Biochemist: The target is a bacterial BFN domain-containing protein: MKNLIEVAVDSIRIHMPTAQHLVILKEKEADRYLPIWIGSFEAQAIATKISGNPLGRPLTHDLMATAFGDLGVSVKRIVVTRLADQVFYARLYVKQNGRDLDFDARPSDAIALAVRMECPIFVATEVMDAAGIIPEADESTDDKDKTESPIDDERLAVFRDFVNSLDLPELPDEPKAKDEPGGRPGRG

The starting minibinder has 67 residues: MTPEERARHYAAGLDLFREWLEALLSELFQVVAGGGSPAEDRRLNRALAENFLARLERAVAEALRRQ

Predicted complex (target, then binder):
Amino acid sequence: MKNLIEVAVDSIRIHMPTAQHLVILKEKEADRYLPIWIGSFEAQAIATKISGNPLGRPLTHDLMATAFGDLGVSVKRIVVTRLADQVFYARLYVKQNGRDLDFDARPSDAIALAVRMECPIFVATEVMDAAGIIPEADESTDDKDKTESPIDDERLAVFRDFVNSLDLPELPDEPKAKDEPGGRPGRG
Amino acid sequence: MTPEERARHYAAGLDLFREWLEALLSELFQVVAGGGSPAEDRRLNRALAENFLARLERAVAEALRRQ
């Protein structure tokens, strides 16, 4: 038996600065999470299902689930099998007419289908070990209503300038965008 | 500017960067669906942000070594 870890969908989250979406998978027997960046349409498909907030018309993954059911295809499990070159890979395991079949799939599509079919979701141990995160157990941080951190345009500009200075090879006083050959070494 | 003065400028920049990252940690991610209690969600959002910070720190270190 391959070393697999059963997980469940914890949440869909959005990275606020870029509006990019994550699906968060939680290990069932541990406080460990696997974040996977996914497209907005696939995020919507997962989010509407786990929230129970239907959109009136079937989404692509709703149609897919219906088609599998009508064609006699039983989805047994999905597995996030590997992480290579910053890309997660998944496989979908099904049974049709007593035959076992498996398909390559994007994790986002496989997960969207799994929540509809209510089948188990697994992650290979090596993937969870490589990309899983473990939140700190410290719940006593002063985290209450610390007030929103004000990231106004002025402060964002300073942050952007600082980050751009890190892309320069030498230590200039006035940094330039990345890929620019070291400019003047500064006034010193 | 002496090398020591230049080093102090970078240290100040890193401190400001750290201050902004701490401010950003609670706001980088938002739950769209699912999740748990607000405290649990903040805890995981912080872990996600810290993971992002770790990647930035490695990228900075690599950029500095390329000189």

Where do they meet?

Structural biologist: The binder's strand pairs with the target strand around I12 and I14. Its first helix covers target F159 and F162, while its second reaches target R13, L22, I24 and I133. All structures and outcomes here are computed predictions, not measurements.

Biochemist: Take G13→Y/G35→Q/R42→H. Binder G35 makes a backbone hydrogen bond with target D10; the others graze target F162 and D143.

Structural biologist: It is predicted to be neutral. The pose shifts and the D10 bond disappears, suggesting that bond is dispensable.

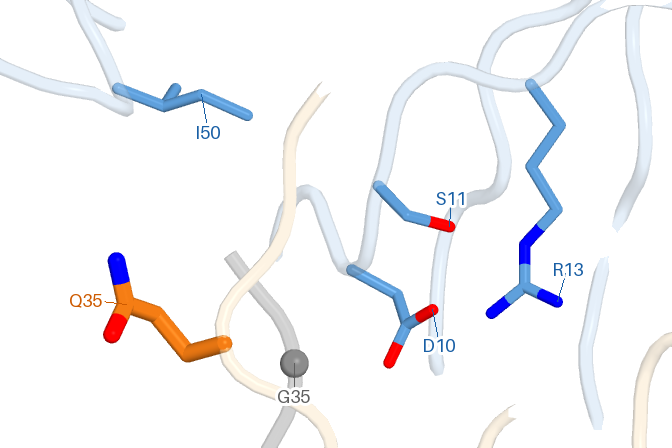
G35→Q, with the old residue gray, the new orange, and target D10, S11, R13 and I50 blue. Dashes in these pictures mark polar contacts in a single prediction; the text follows the consensus of the predictions, so the two can differ.

Biochemist: And R6→P/Q67→R, where neither residue steadily touches the target?

Structural biologist: Neutral too, by prediction. The pose moves, but both positions stay off the interface.

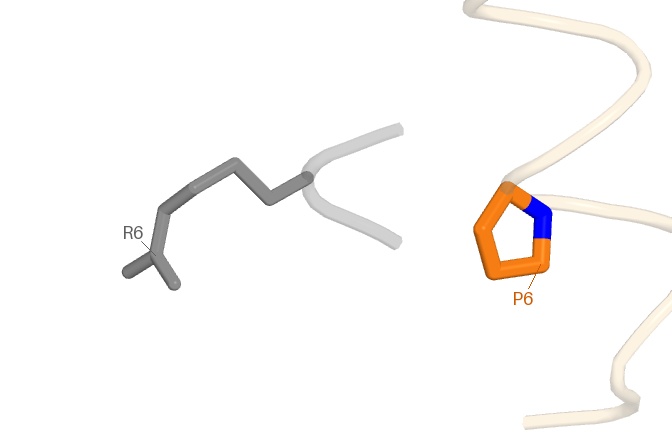
R6→P, with the old binder overlaid on the new pose and no target residue nearby.

Biochemist: What about W20→M/L24→N/Q30→M? W20 rests on target V158 and F159, L24 on I151, and Q30 on M16.

Structural biologist: This is predicted to be strongly beneficial and becomes the current lead. M20 spans target P17, I151 and F159, N24 hydrogen-bonds to target E148, and M30 adds packing against target I14. Binder H9 and Y10 also reach target F162. Flexible methionine may seat the helix better than bulky tryptophan, though no change is isolated.

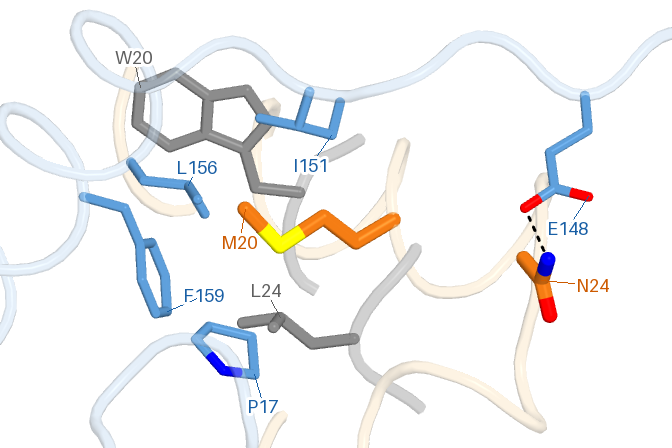
W20→M/L24→N, overlaid on the new pose, near target P17, E148, I151 and F159.

Biochemist: From that lead, E27→D/V31→A? E27 brushes target M16, and V31 lies against target R13.

Structural biologist: The prediction is neutral, so the lead stays. Both shorter residues keep those contacts, although binder V32 and D41 each lose an interaction with target R13.

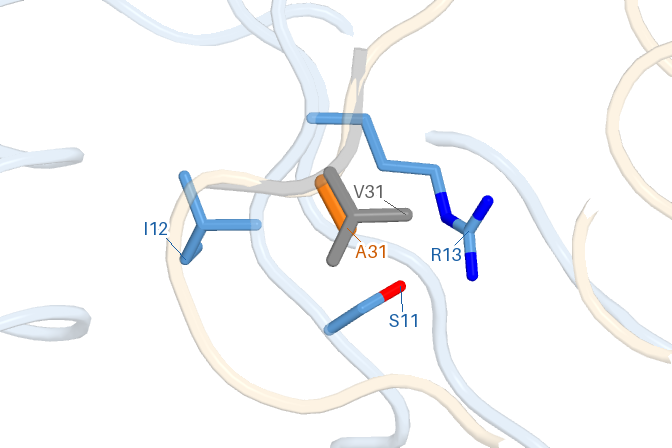
V31→A beside target S11, I12 and R13.

Biochemist: How about H9→T/G13→L? H9 leans on target F162, which G13 only skims.

Structural biologist: That pair is predicted to be deleterious. L13 reaches F162, but T9 lets go, and binder L16 and E19 lose target R155. Those losses along the helix may outweigh the new packing.

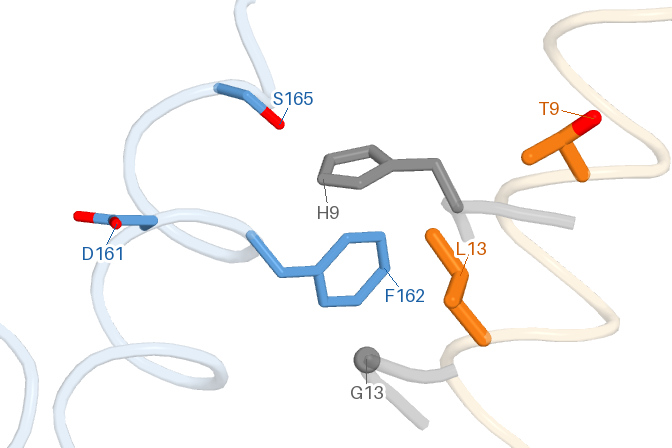
H9→T/G13→L near target D161, F162 and S165.

Biochemist: Consider F17→L/N51→L/R55→P. F17 touches target F159, N51 touches I133, and R55 forms a salt bridge with target E170.

Structural biologist: A strongly deleterious result is predicted. L17 keeps F159, L51 meets target P185 and G186 instead, and P55 has no lasting contact. Proline removes the charge and probably disturbs the second helix.

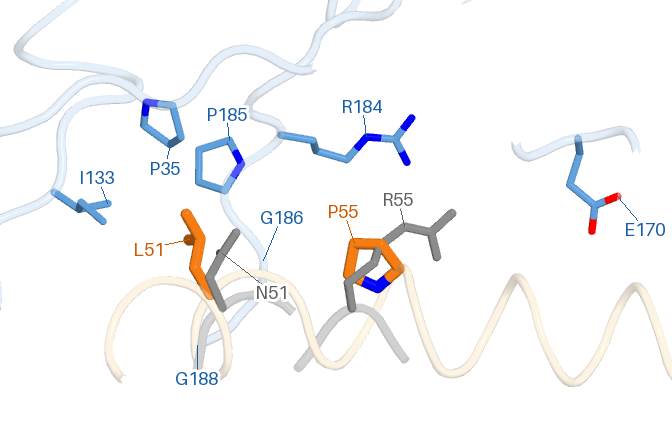
N51→L/R55→P with target I133, E170, P185 and G186.

Biochemist: And E27→Q/D41→S/L44→F? E27 grazes target M16, D41 pairs with target R13, and L44 contacts R13 and Y33.

Structural biologist: This variant is predicted to be deleterious. Q27 gains hydrogen bonds and F44 adds target P135, but S41 loses the salt bridge, and binder N45 loses its bond to R13. That arginine seems to need its polar partners.

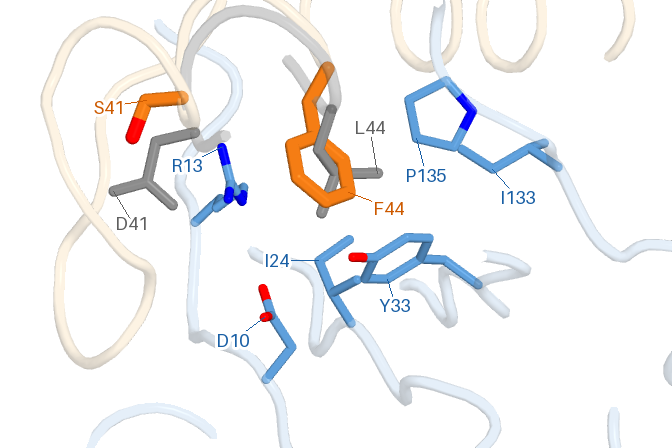
D41→S/L44→F near target R13, Y33 and P135.

Biochemist: What of E19→I/L28→Y/V32→I? E19 pairs with target R155, L28 sits on P17, and V32 covers target I12, R13 and I14.

Structural biologist: Together they are predicted to be strongly deleterious. Y28 keeps its contacts, but I19 cannot form the salt bridge and I32 loses R13. Lost charge pairing and crowding along the strand could both contribute.

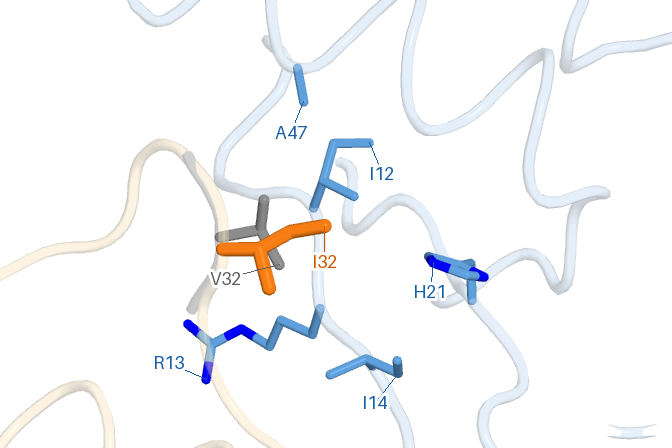
V32→I among target I12, R13, I14, H21 and A47.

Biochemist: Then Y10→F/F29→I? Y10 contacts target F162 and L166; F29 nestles among target H15, L22 and W37.

Structural biologist: The predicted effect is deleterious. F10 retains both partners, whereas I29 touches target R13 and H15 but loses L22 and W37. Isoleucine probably lacks the ring's reach.

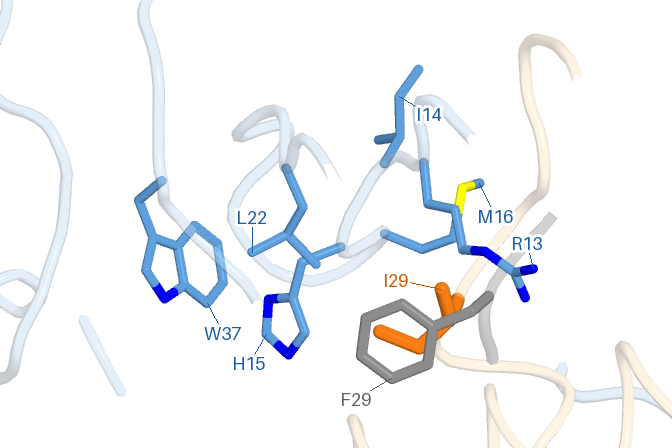
F29→I facing target R13, H15, L22 and W37.

Biochemist: How does Y10→R/G13→E/L28→Y fare? Y10 rests on target F162 and L166, G13 skims F159 and F162, and L28 meets target P17.

Structural biologist: It is predicted to be strongly deleterious. Y28 holds its contacts, but the pose shifts, R10 only grazes L166, and E13 finds no steady partner. Charges likely suit this hydrophobic patch poorly.

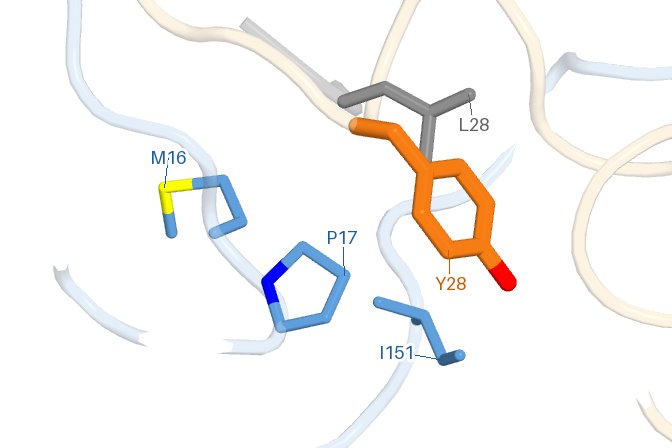
L28→Y beside target M16, P17 and I151.

Biochemist: And L14→V/F29→W? Binder L14 touches target F162, and F29 occupies the pocket by target W37.

Structural biologist: Deleterious, the prediction says. V14 scarcely reaches F162, while W29 keeps the pocket contacts and adds target I14. Binder R55 also loses target Q86 and D167. The shorter valine or the larger ring could be responsible.

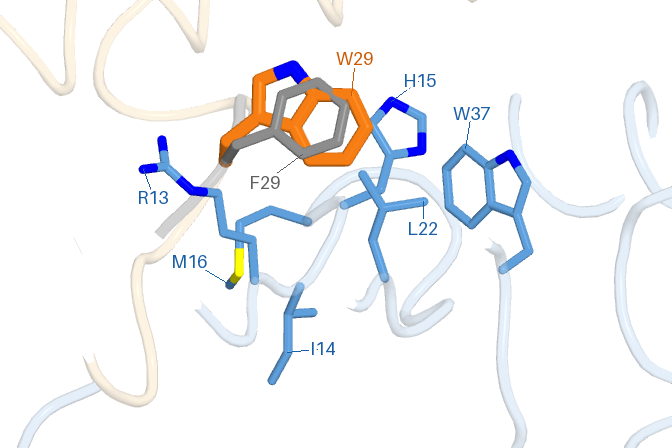
F29→W with target I14, H15, L22 and W37.

Biochemist: Take V32→K/A47→L/L56→I. V32 lies along the target strand, binder A47 against target P135, and L56 against F159.

Structural biologist: This combination is predicted to be strongly deleterious. L47 and I56 find new packing, but K32 loses target R13, and binder R43 and R55 lose hydrogen bonds. Lysine may be unwelcome beside target I12 and I14.

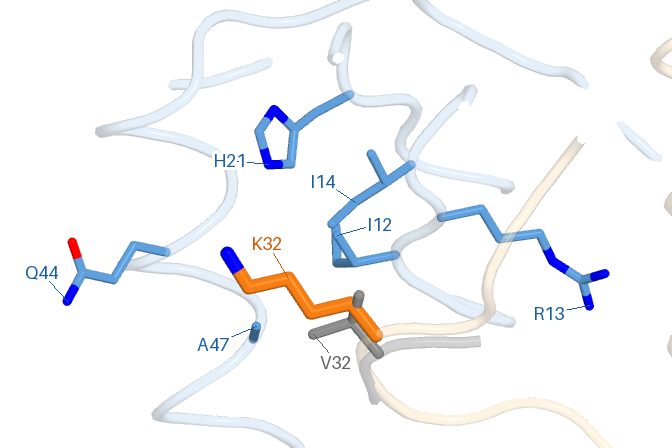
V32→K near target I12, R13 and I14.

Biochemist: What about M30→K/G35→H/V60→W? M30 covers target I14 and M16, G35 bonds to D10, and V60 contacts target F162 and L166.

Structural biologist: The variant is predicted to be deleterious. K30 loses its I14 packing, H35 bonds to target I50 instead, and W60 leaves the interface. Binder H9, Y10 and L14 all lose F162, so tryptophan may disrupt that cluster.

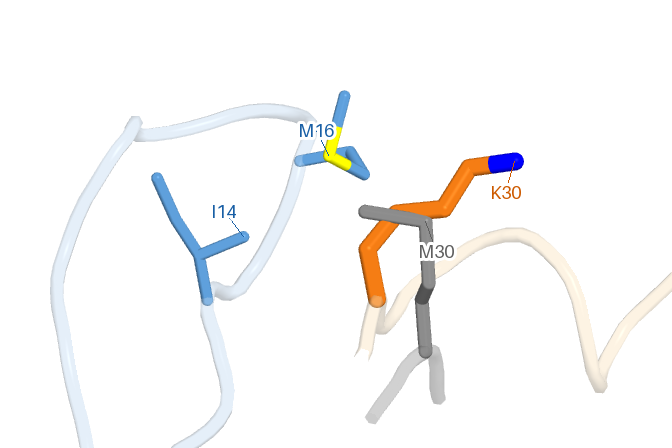
M30→K beside target I14 and M16.

Biochemist: And M20→G/V32→R/L48→M? M20 bridges target P17, I151 and F159, V32 lines the target strand, and L48 contacts target L22, I24, P35 and I133.

Structural biologist: The prediction is strongly deleterious. R32 gains a hydrogen bond to target H21, but G20 gives up the bridge and M48 loses L22 and P35. One polar bond probably cannot repay so much hydrophobic packing.

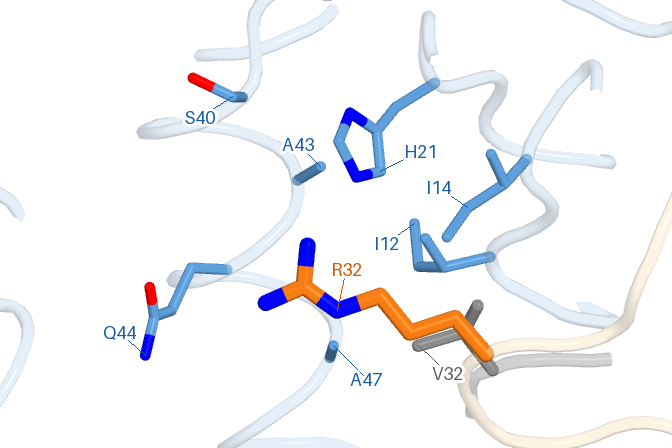
V32→R among target I12, I14, H21 and Q44.

Biochemist: How about L25→G/M30→Q? L25 has no steady partner, and M30 rests on target I14 and M16.

Structural biologist: This is predicted to be beneficial and becomes the current lead. The restored Q30 keeps M16 and the backbone bond to I14, with less packing, while G25 stays off the target. The contacts don't explain the gain; glycine might relax the loop.

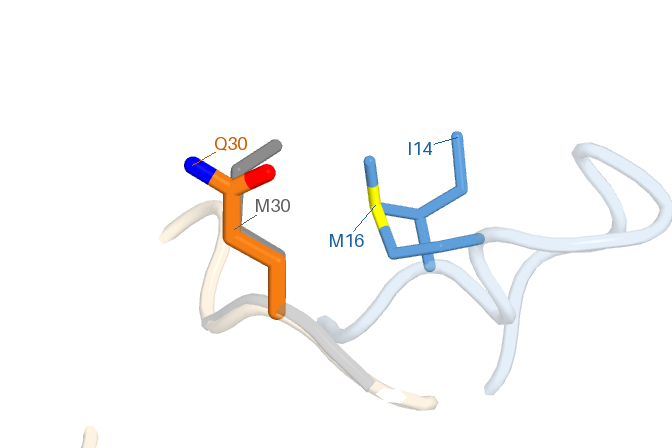
M30→Q next to target I14 and M16.

Biochemist: From there, L14→P/E19→K/G35→N? These residues engage target F162, R155 and D10, respectively.

Structural biologist: It is predicted to be strongly deleterious. P14 and K19 lose their partners, and N35 only brushes D10. Proline likely distorts the helix, and lysine may repel R155.

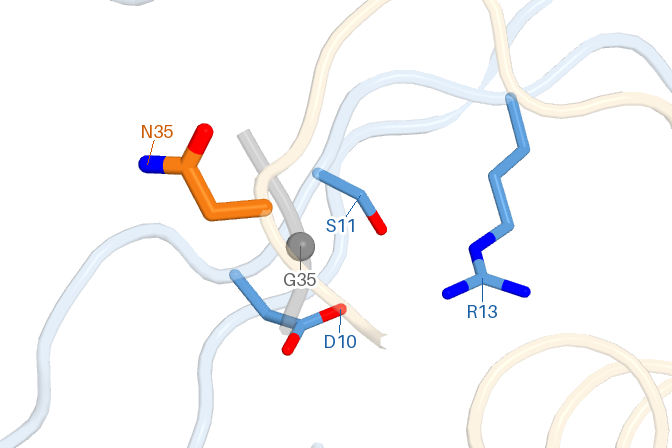
G35→N near target D10, S11 and R13.

Biochemist: Which design ranks best overall?

Structural biologist: The one carrying W20→M/L24→N/L25→G, predicted to be far better than the start, with a confidently modelled interface: MTPEERARHYAAGLDLFREMLEANGSELFQVVAGGGSPAEDRRLNRALAENFLARLERAVAEALRRQ

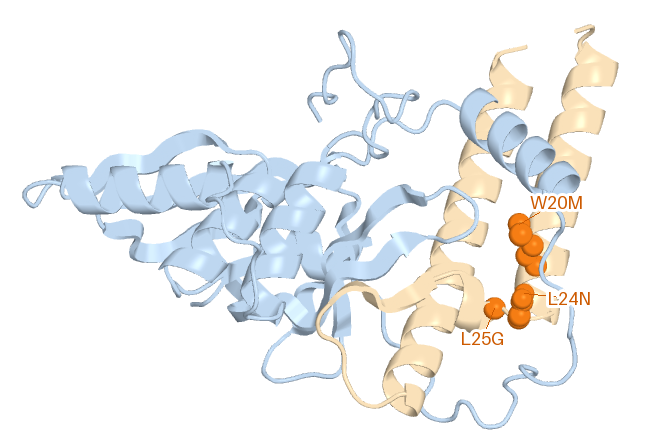
The final complex, with the target pale blue, the binder pale orange and side chains differing from the start as orange spheres.

Biochemist: So what does this target want from a binder?

Structural biologist: The predictions favor a paired strand with phenylalanine at binder position 29 and valine at 32, alongside L48 against target L22 and I24. They favor binder Y10, L14 and V60 around target F162, and M20 reaching target P17, I151 and F159, with N24 and G25 in the following loop. Binder E19, D41 and R55 supply opposite charges for target R155, R13 and E170.

Because the changes come in groups, individual preferences remain inferences. Still, the predictions argue against prolines in the contacting stretches of helix, charges at binder positions 10 and 32, great bulk at 60, and trading salt bridges for extra packing.